# An antibody Fv against a DUF2188 domain

A lone tryptophan sits on a strand near the C-terminus of the target, a DUF2188 domain-containing protein from Cytophagales. The antibody Fv examined here meets that strand, a neighbouring helix and the loops nearby. All structures and binding effects described here come from computation, and none has been measured.

Target sequence: MAQYQLVEKHTIEHHNEYYEVRTTQNDDQSKSLFFTTNEENLEEVAAAIVAEHLPGSKHWTVIPHRKDS

Starting Fv: VH: QVQLVESGGGVVRPGRSLRLSCAASGFTFSSYMMNWVRQAPGKGLEWVAYIVIGGSYKYYRDSVKGRFTISRDDSKNTLYLQMNSLRTEDTAVYYCARSFLVSNGMDYAIVGFDVWGLGTTVTVSS VL: DIVMTQSPLSLSVTPGEPASISCRSSQSVLDSDGLNLLDWYLQKPGHSPQLLIYLASNRFSGVPDRFSGSGSGTEYTLKISRVEAEDVGVYYCMQDISIKATFGQGTKLEIK

Predicted starting complex, target first:
Amino acid sequence: MAQYQLVEKHTIEHHNEYYEVRTTQNDDQSKSLFFTTNEENLEEVAAAIVAEHLPGSKHWTVIPHRKDS
Amino acid sequence: QVQLVESGGGVVRPGRSLRLSCAASGFTFSSYMMNWVRQAPGKGLEWVAYIVIGGSYKYYRDSVKGRFTISRDDSKNTLYLQMNSLRTEDTAVYYCARSFLVSNGMDYAIVGFDVWGLGTTVTVSS
Amino acid sequence: DIVMTQSPLSLSVTPGEPASISCRSSQSVLDSDGLNLLDWYLQKPGHSPQLLIYLASNRFSGVPDRFSGSGSGTEYTLKISRVEAEDVGVYYCMQDISIKATFGQGTKLEIK
């Protein structure tokens, strides 16, 4: 099973590197979850996050975020 | 080789139970959402049930809800369908099917079934 | 449930000639991001179904380029530019925009 840690919105700025999984459902509203992982296969990690936390979603985008100086 | 092989079909009377198994090989089973699809004799295809990665959520066609339970054992690379209170209209070949995940860059979509098993036949008759 | 209606239900084609199968959905299967969540499958006699086309127009791996899909919203078409003997079987469209996927009734393709 893919390993990850969800990041709450109020703690996002404490992370130099994190990912966002963003999905839209048939109701035309996007939903986003933020996470960190040490795993290299982001496809598997994001699919696991969607399956567990955004059930019913059929497609999603993974967006890397990195804090630049 | 990516392969799905169903077993557990048979002939039973209405009201009885059967448990179908689907053995997966050649891919990382725990990374895929899985489905059961059935086909009554001489009829078309009918989706039955869907289980997400990890197994926390399960979805069913209305006509089987409450009678059938989809489950998975990722340590055994096996998908299951427990069929209780069987009816004559449940007579069909049952296929397990792997959900197809496509990617384009960092965009991903679940878009149907790319791997199908050989099917196992369930006959419910008086 | 979203009802998928295919036409024709049976088609007899001379080898080398084109074939066209239509699929209509009772609700749009175009999602909010512009993806047409519509597949086409072929079930050859005595075999399990196989994926031909996904997202309305993308050929699955190994599918010959004589197969093409088009359409949007509620109306979709599968075309075979030159039918071959190996194309016989039953063709199904399927929507996957709903968690509860539904198939069309099937279109039986035969060689004349």

Binder residues carry H: for the heavy chain or L: for the light chain, and target residues have no prefix. Numbering runs sequentially along each chain.

In the starting model, CDR-H3 lies along the tryptophan's strand, making backbone hydrogen bonds with K58, W60 and V62. CDR-H1 and CDR-H2 face the helix, while the light chain reaches K58 and H59. Each candidate is made from, and compared with, the incumbent, meaning the best design so far.

## CDR-H3 along the strand

H:M106→Y is predicted to be deleterious. The methionine rests against V62 and pairs with its backbone. A rigid ring may fit there less easily than a flexible chain, but the candidate cannot be placed reliably enough to tell.

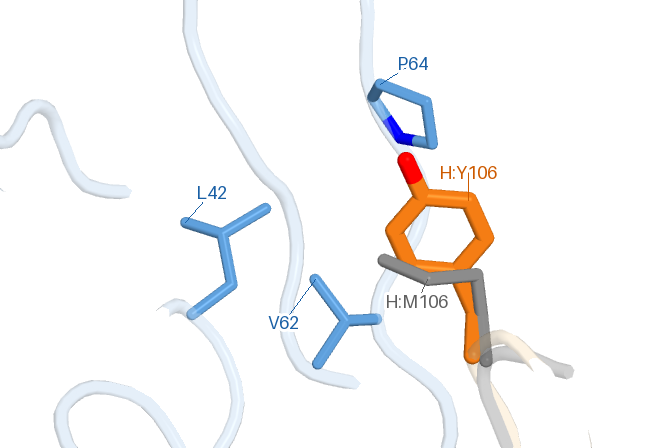
H:M106→Y beside L42, V62 and P64, with the old side chain gray, the new one orange and target residues blue. Throughout, dashed lines are the polar contacts of just the one model drawn; the text counts only contacts that most of the models share.

H:I110→S is predicted to be strongly deleterious. Isoleucine lies against W60 while its backbone bonds to that of K58. The new pose is uncertain, but a small, polar serine would presumably cover little of the indole.

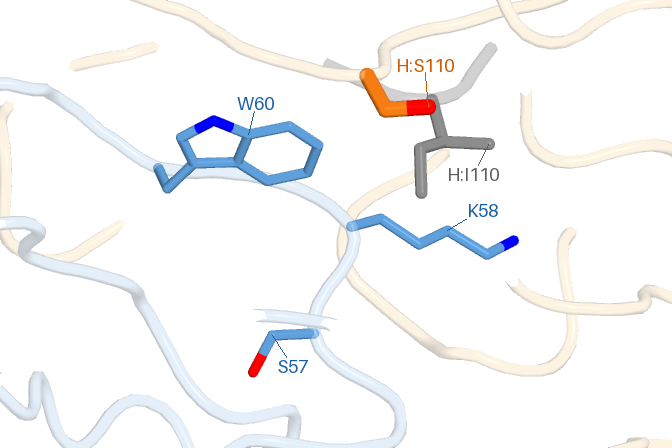
H:I110→S near S57, K58 and W60.

For H:Y57→F/H:M106→Q/H:I110→E, the prediction is also strongly deleterious. H:Y57, which touches E52 and P55, loses its hydroxyl, and the nonpolar partners of V62 and W60 become polar or charged. No dependable pose emerges, and the three effects cannot be separated.

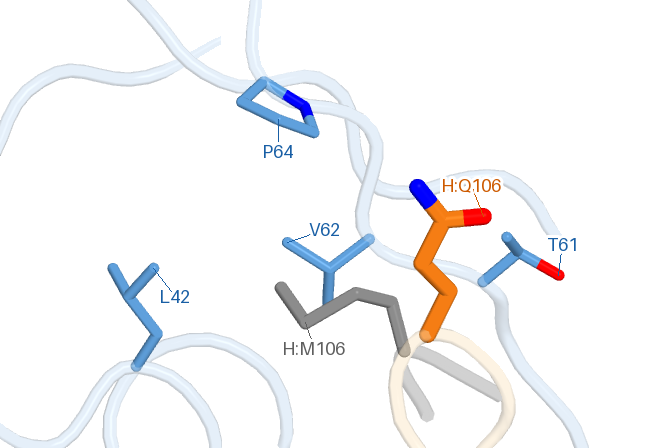
H:M106→Q with L42, T61, V62 and P64.

H:L101→H/H:M106→G/H:I110→Y is predicted to be strongly deleterious. H:L101 ordinarily lies against E43 and W60, so two aliphatic neighbours of the tryptophan become polar rings just as the side chain on V62 disappears. Disrupted packing is plausible, although the resulting geometry is unresolved.

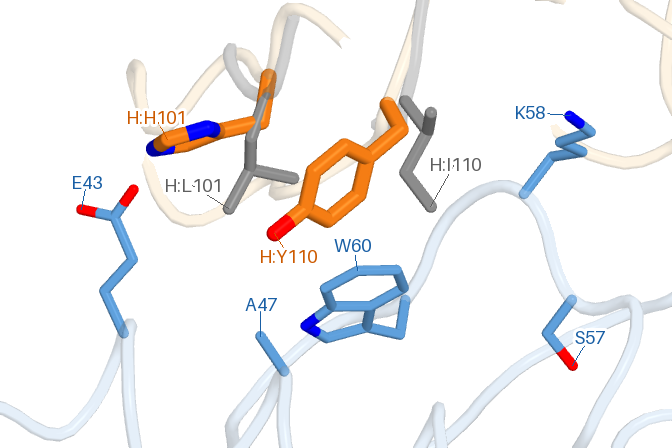
H:I110→Y and H:L101→H laid onto the incumbent's pose, with E43, A47, S57, K58 and W60.

A strongly deleterious effect is predicted for H:A109→E alone. Alanine fits against H59, which L:D31 and L:D33 also contact. Without a trustworthy pose, one can only infer that glutamate is too large or adds unwelcome charge to an acidic neighbourhood.

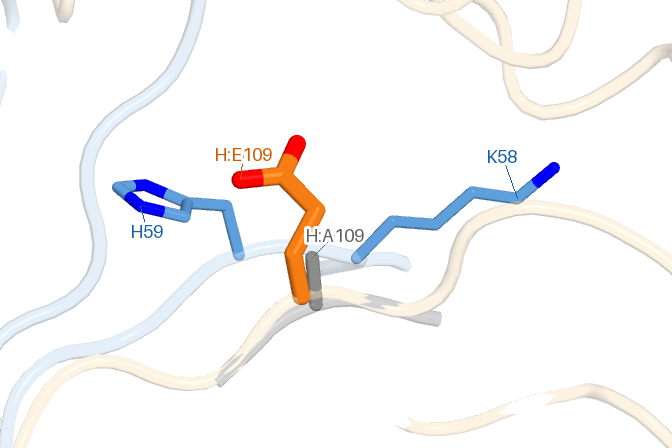
H:A109→E beside K58 and H59.

H:M106→Y/H:A109→S/L:I97→L is predicted to be deleterious. The original residues respectively touch V62, touch H59 and graze N26 and K58; where their replacements sit is unclear. The tyrosine is unfavourable by itself, so little can be concluded about the other two. The starting Fv remains the incumbent.

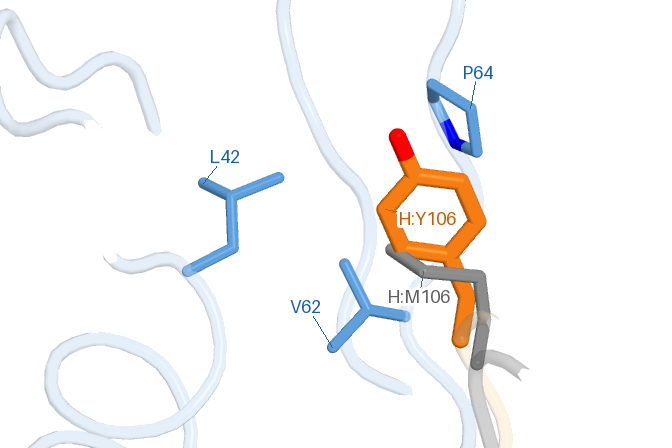
H:M106→Y with L42, V62 and P64.

## Around K58 and W60

L:S98→N is predicted to be beneficial, and this candidate becomes the incumbent. At this CDR-L3 position, serine and asparagine both merely brush K58, so the contacts do not explain the gain.

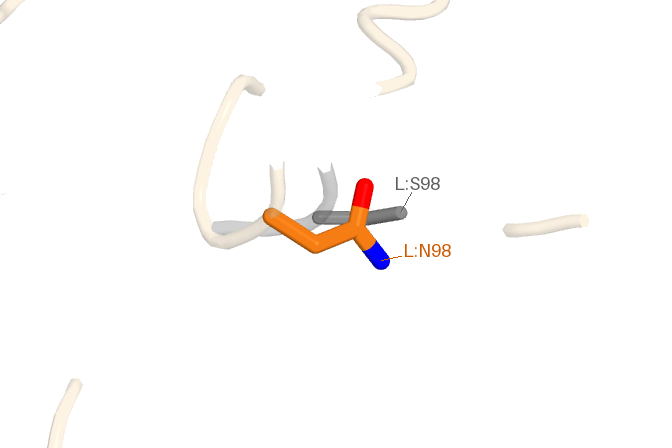
L:S98→N, with no target residue close enough to be drawn.

H:S30→L/H:Y108→F/L:I99→F is predicted to be beneficial, and all three substitutions are carried forward. In CDR-H1, leucine grazes M1 where serine has no steady partner. H:F108 preserves the tyrosine's packing against E43, W60 and V62 and its backbone bond to W60, so these contacts need no hydroxyl. L:F99 reaches beyond G56 to S57 and K58, and L:L37 now meets K58 too. This comparison cannot assign credit to any one substitution.

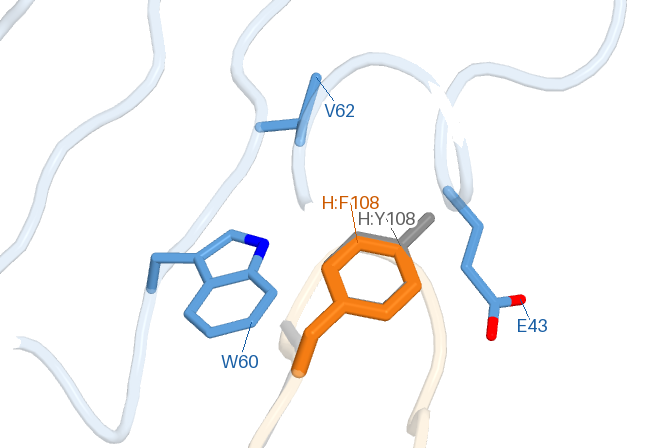
H:Y108→F among E43, W60 and V62.

In CDR-L1, L:L37→Y has a beneficial predicted effect and joins the incumbent. Both residues lie against K58, but a ring may offer the lysine's methylene groups a broader surface. Elsewhere, H:D107 gains a hydrogen bond and packing with H59, so part of the benefit may be indirect.

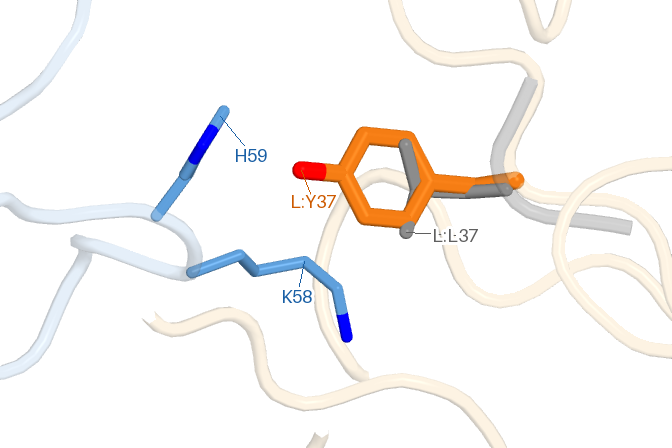
L:L37→Y beside K58 and H59.

## CDR-H3 side chains at H59 and W60

H:D107→E is predicted to be neutral, and aspartate stays. Glutamate keeps both the hydrogen bond and the packing with H59, suggesting that this position has room for an extra methylene.

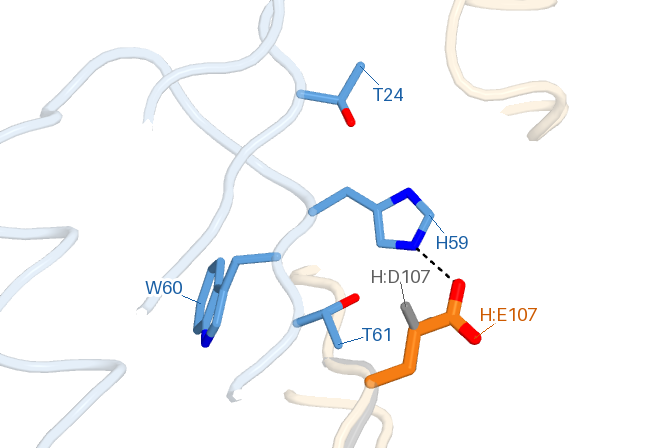
H:D107→E with T24, H59, W60 and T61.

H:I110→E, now made alone, is predicted to be deleterious. The backbone hydrogen bonds to K58 survive, but packing on W60 disappears and L:F99 loses touch with S57. Together with the serine result, this suggests that the position needs a nonpolar side chain against the indole as well as backbone pairing.

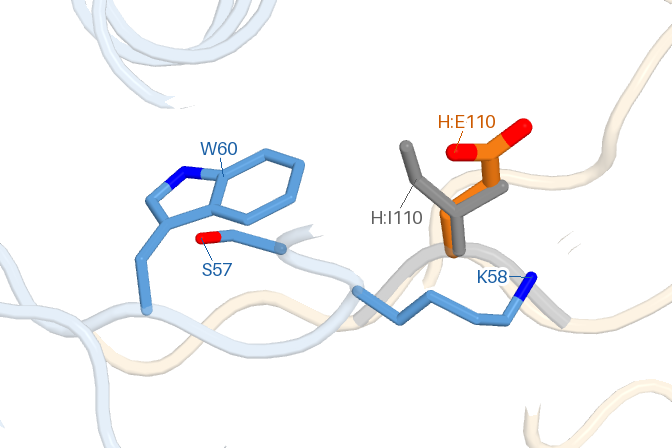
H:I110→E near S57, K58 and W60.

The prediction for H:F108→L is deleterious. Leucine retains the contacts with E43 and W60, including the backbone bond, but falls short of V62. H:L101 also loses its packing on E43, and a new hydrogen bond from H:S103 to E43 apparently fails to compensate. An aromatic ring seems better able to span this surface.

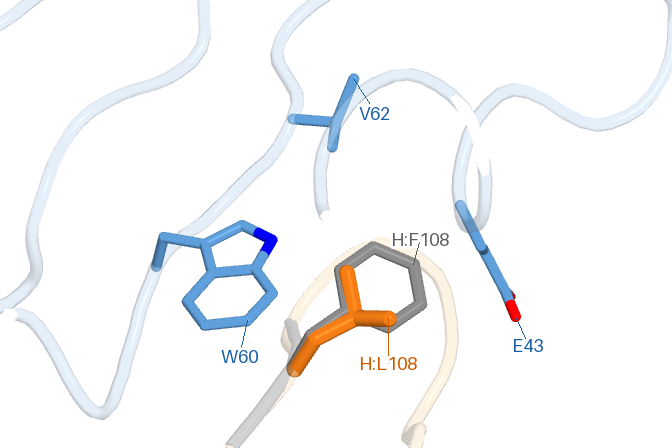
H:F108→L among E43, W60 and V62.

## The flanking loops and the helix

L:S32→D is predicted to be neutral and is not adopted. The backbone hydrogen bond to N26 persists, and aspartate adds packing on that residue, but its carboxylate comes close to D27. Added contact and charge repulsion may cancel.

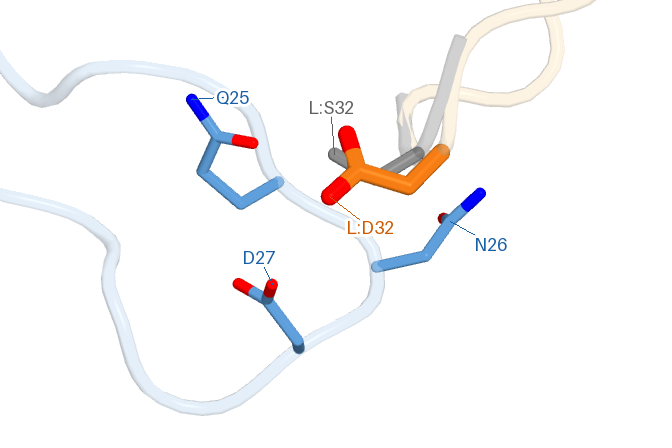
L:S32→D beside Q25, N26 and D27.

In CDR-H2, H:S56→N is likewise predicted to be neutral, leaving the incumbent unchanged. Serine's hydrogen bond to E52 on the helix gives way to a glancing contact. Gains in the light chain may offset this: L:D31 meets N26, L:S32 bonds to the backbone of Q25, and L:N98 bonds to N26.

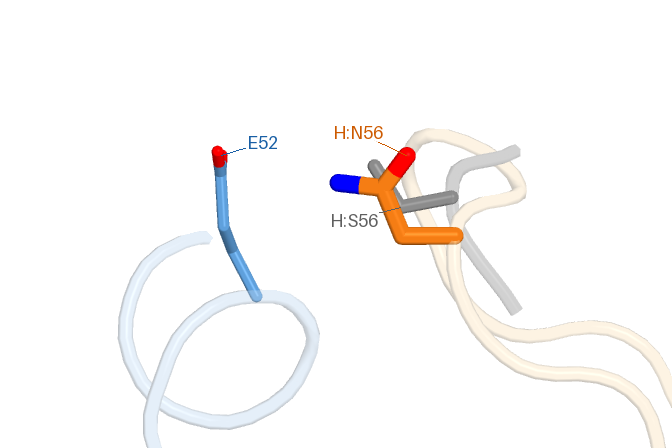
H:S56→N next to E52.

H:S103→P/H:M106→G/L:D33→L is predicted to be strongly deleterious. Proline, like serine, only skims E43. Glycine keeps the backbone bond with V62 but has no side chain to rest on it, while leucine still touches T24 and H59 but cannot make the aspartate's hydrogen bond to H59. H:L101 also parts from E43 and H:A109 from H59, although H:L30 settles against M1. Lost contacts and altered loop flexibility could both contribute, and no single cause is isolated.

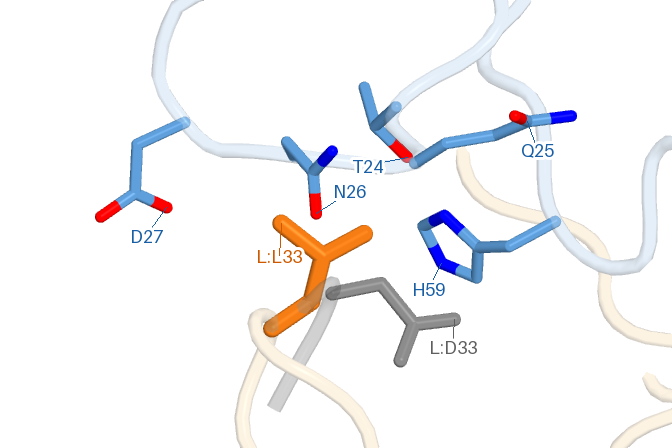
L:D33→L with T24, Q25, N26, D27 and H59.

A neutral effect is predicted for the reversion L:F99→I, so phenylalanine is retained. Isoleucine touches G56 but gives up S57 and K58; meanwhile H:M33 gains contact with A51 and L:D33 loses contact with T24. The ring's wider footprint thus seems dispensable here, which suggests that the earlier triple substitution owes its benefit to one or both heavy-chain changes.

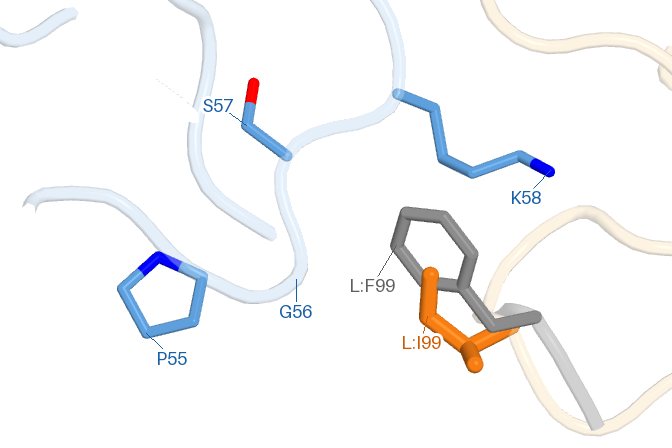
L:F99→I beside P55, G56, S57 and K58.

## The interface as a whole

The best design overall carries H:S30→L/H:Y108→F/L:L37→Y/L:S98→N/L:I99→F. It is predicted to be far better than the starting Fv, and its interface is modelled with confidence.

Final Fv: VH: QVQLVESGGGVVRPGRSLRLSCAASGFTFLSYMMNWVRQAPGKGLEWVAYIVIGGSYKYYRDSVKGRFTISRDDSKNTLYLQMNSLRTEDTAVYYCARSFLVSNGMDFAIVGFDVWGLGTTVTVSS VL: DIVMTQSPLSLSVTPGEPASISCRSSQSVLDSDGLNYLDWYLQKPGHSPQLLIYLASNRFSGVPDRFSGSGSGTEYTLKISRVEAEDVGVYYCMQDINFKATFGQGTKLEIK

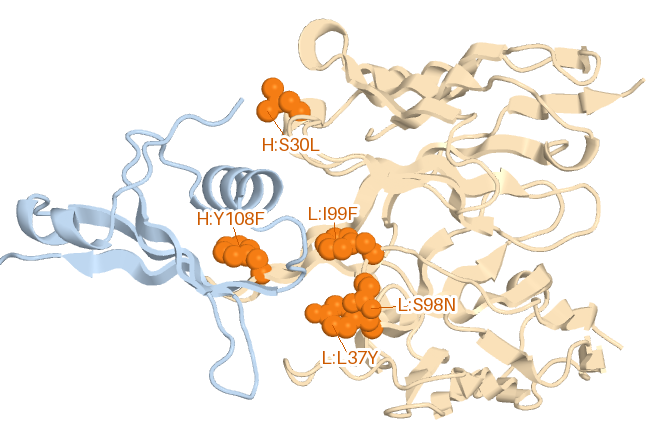
The whole final complex, with the target pale blue, the binder pale orange and side chains that differ from the start as orange spheres.

The predictions favour a binder whose CDR-H3 pairs with the backbone of K58, W60 and V62 and covers that strand with nonpolar side chains. The clearest preferences are isoleucine at H:110, an aromatic ring at H:108, methionine over tyrosine at H:106 and small alanine over glutamate at H:109. H:L101 completes the packing around W60, although it is never varied alone.

Around this core, the predictions favour tyrosine at L:37 against K58 and, for unclear reasons, asparagine at L:98. The preferred model also keeps acidic partners for H59 and K58: L:D33, L:D96 and H:D107, where glutamate serves equally well. L:32, L:99 and H:56 tolerate the alternatives tried. The changes to avoid are those that put serine or glutamate against W60 at H:110, crowd H59 with an acid at H:109, or remove side-chain cover from V62.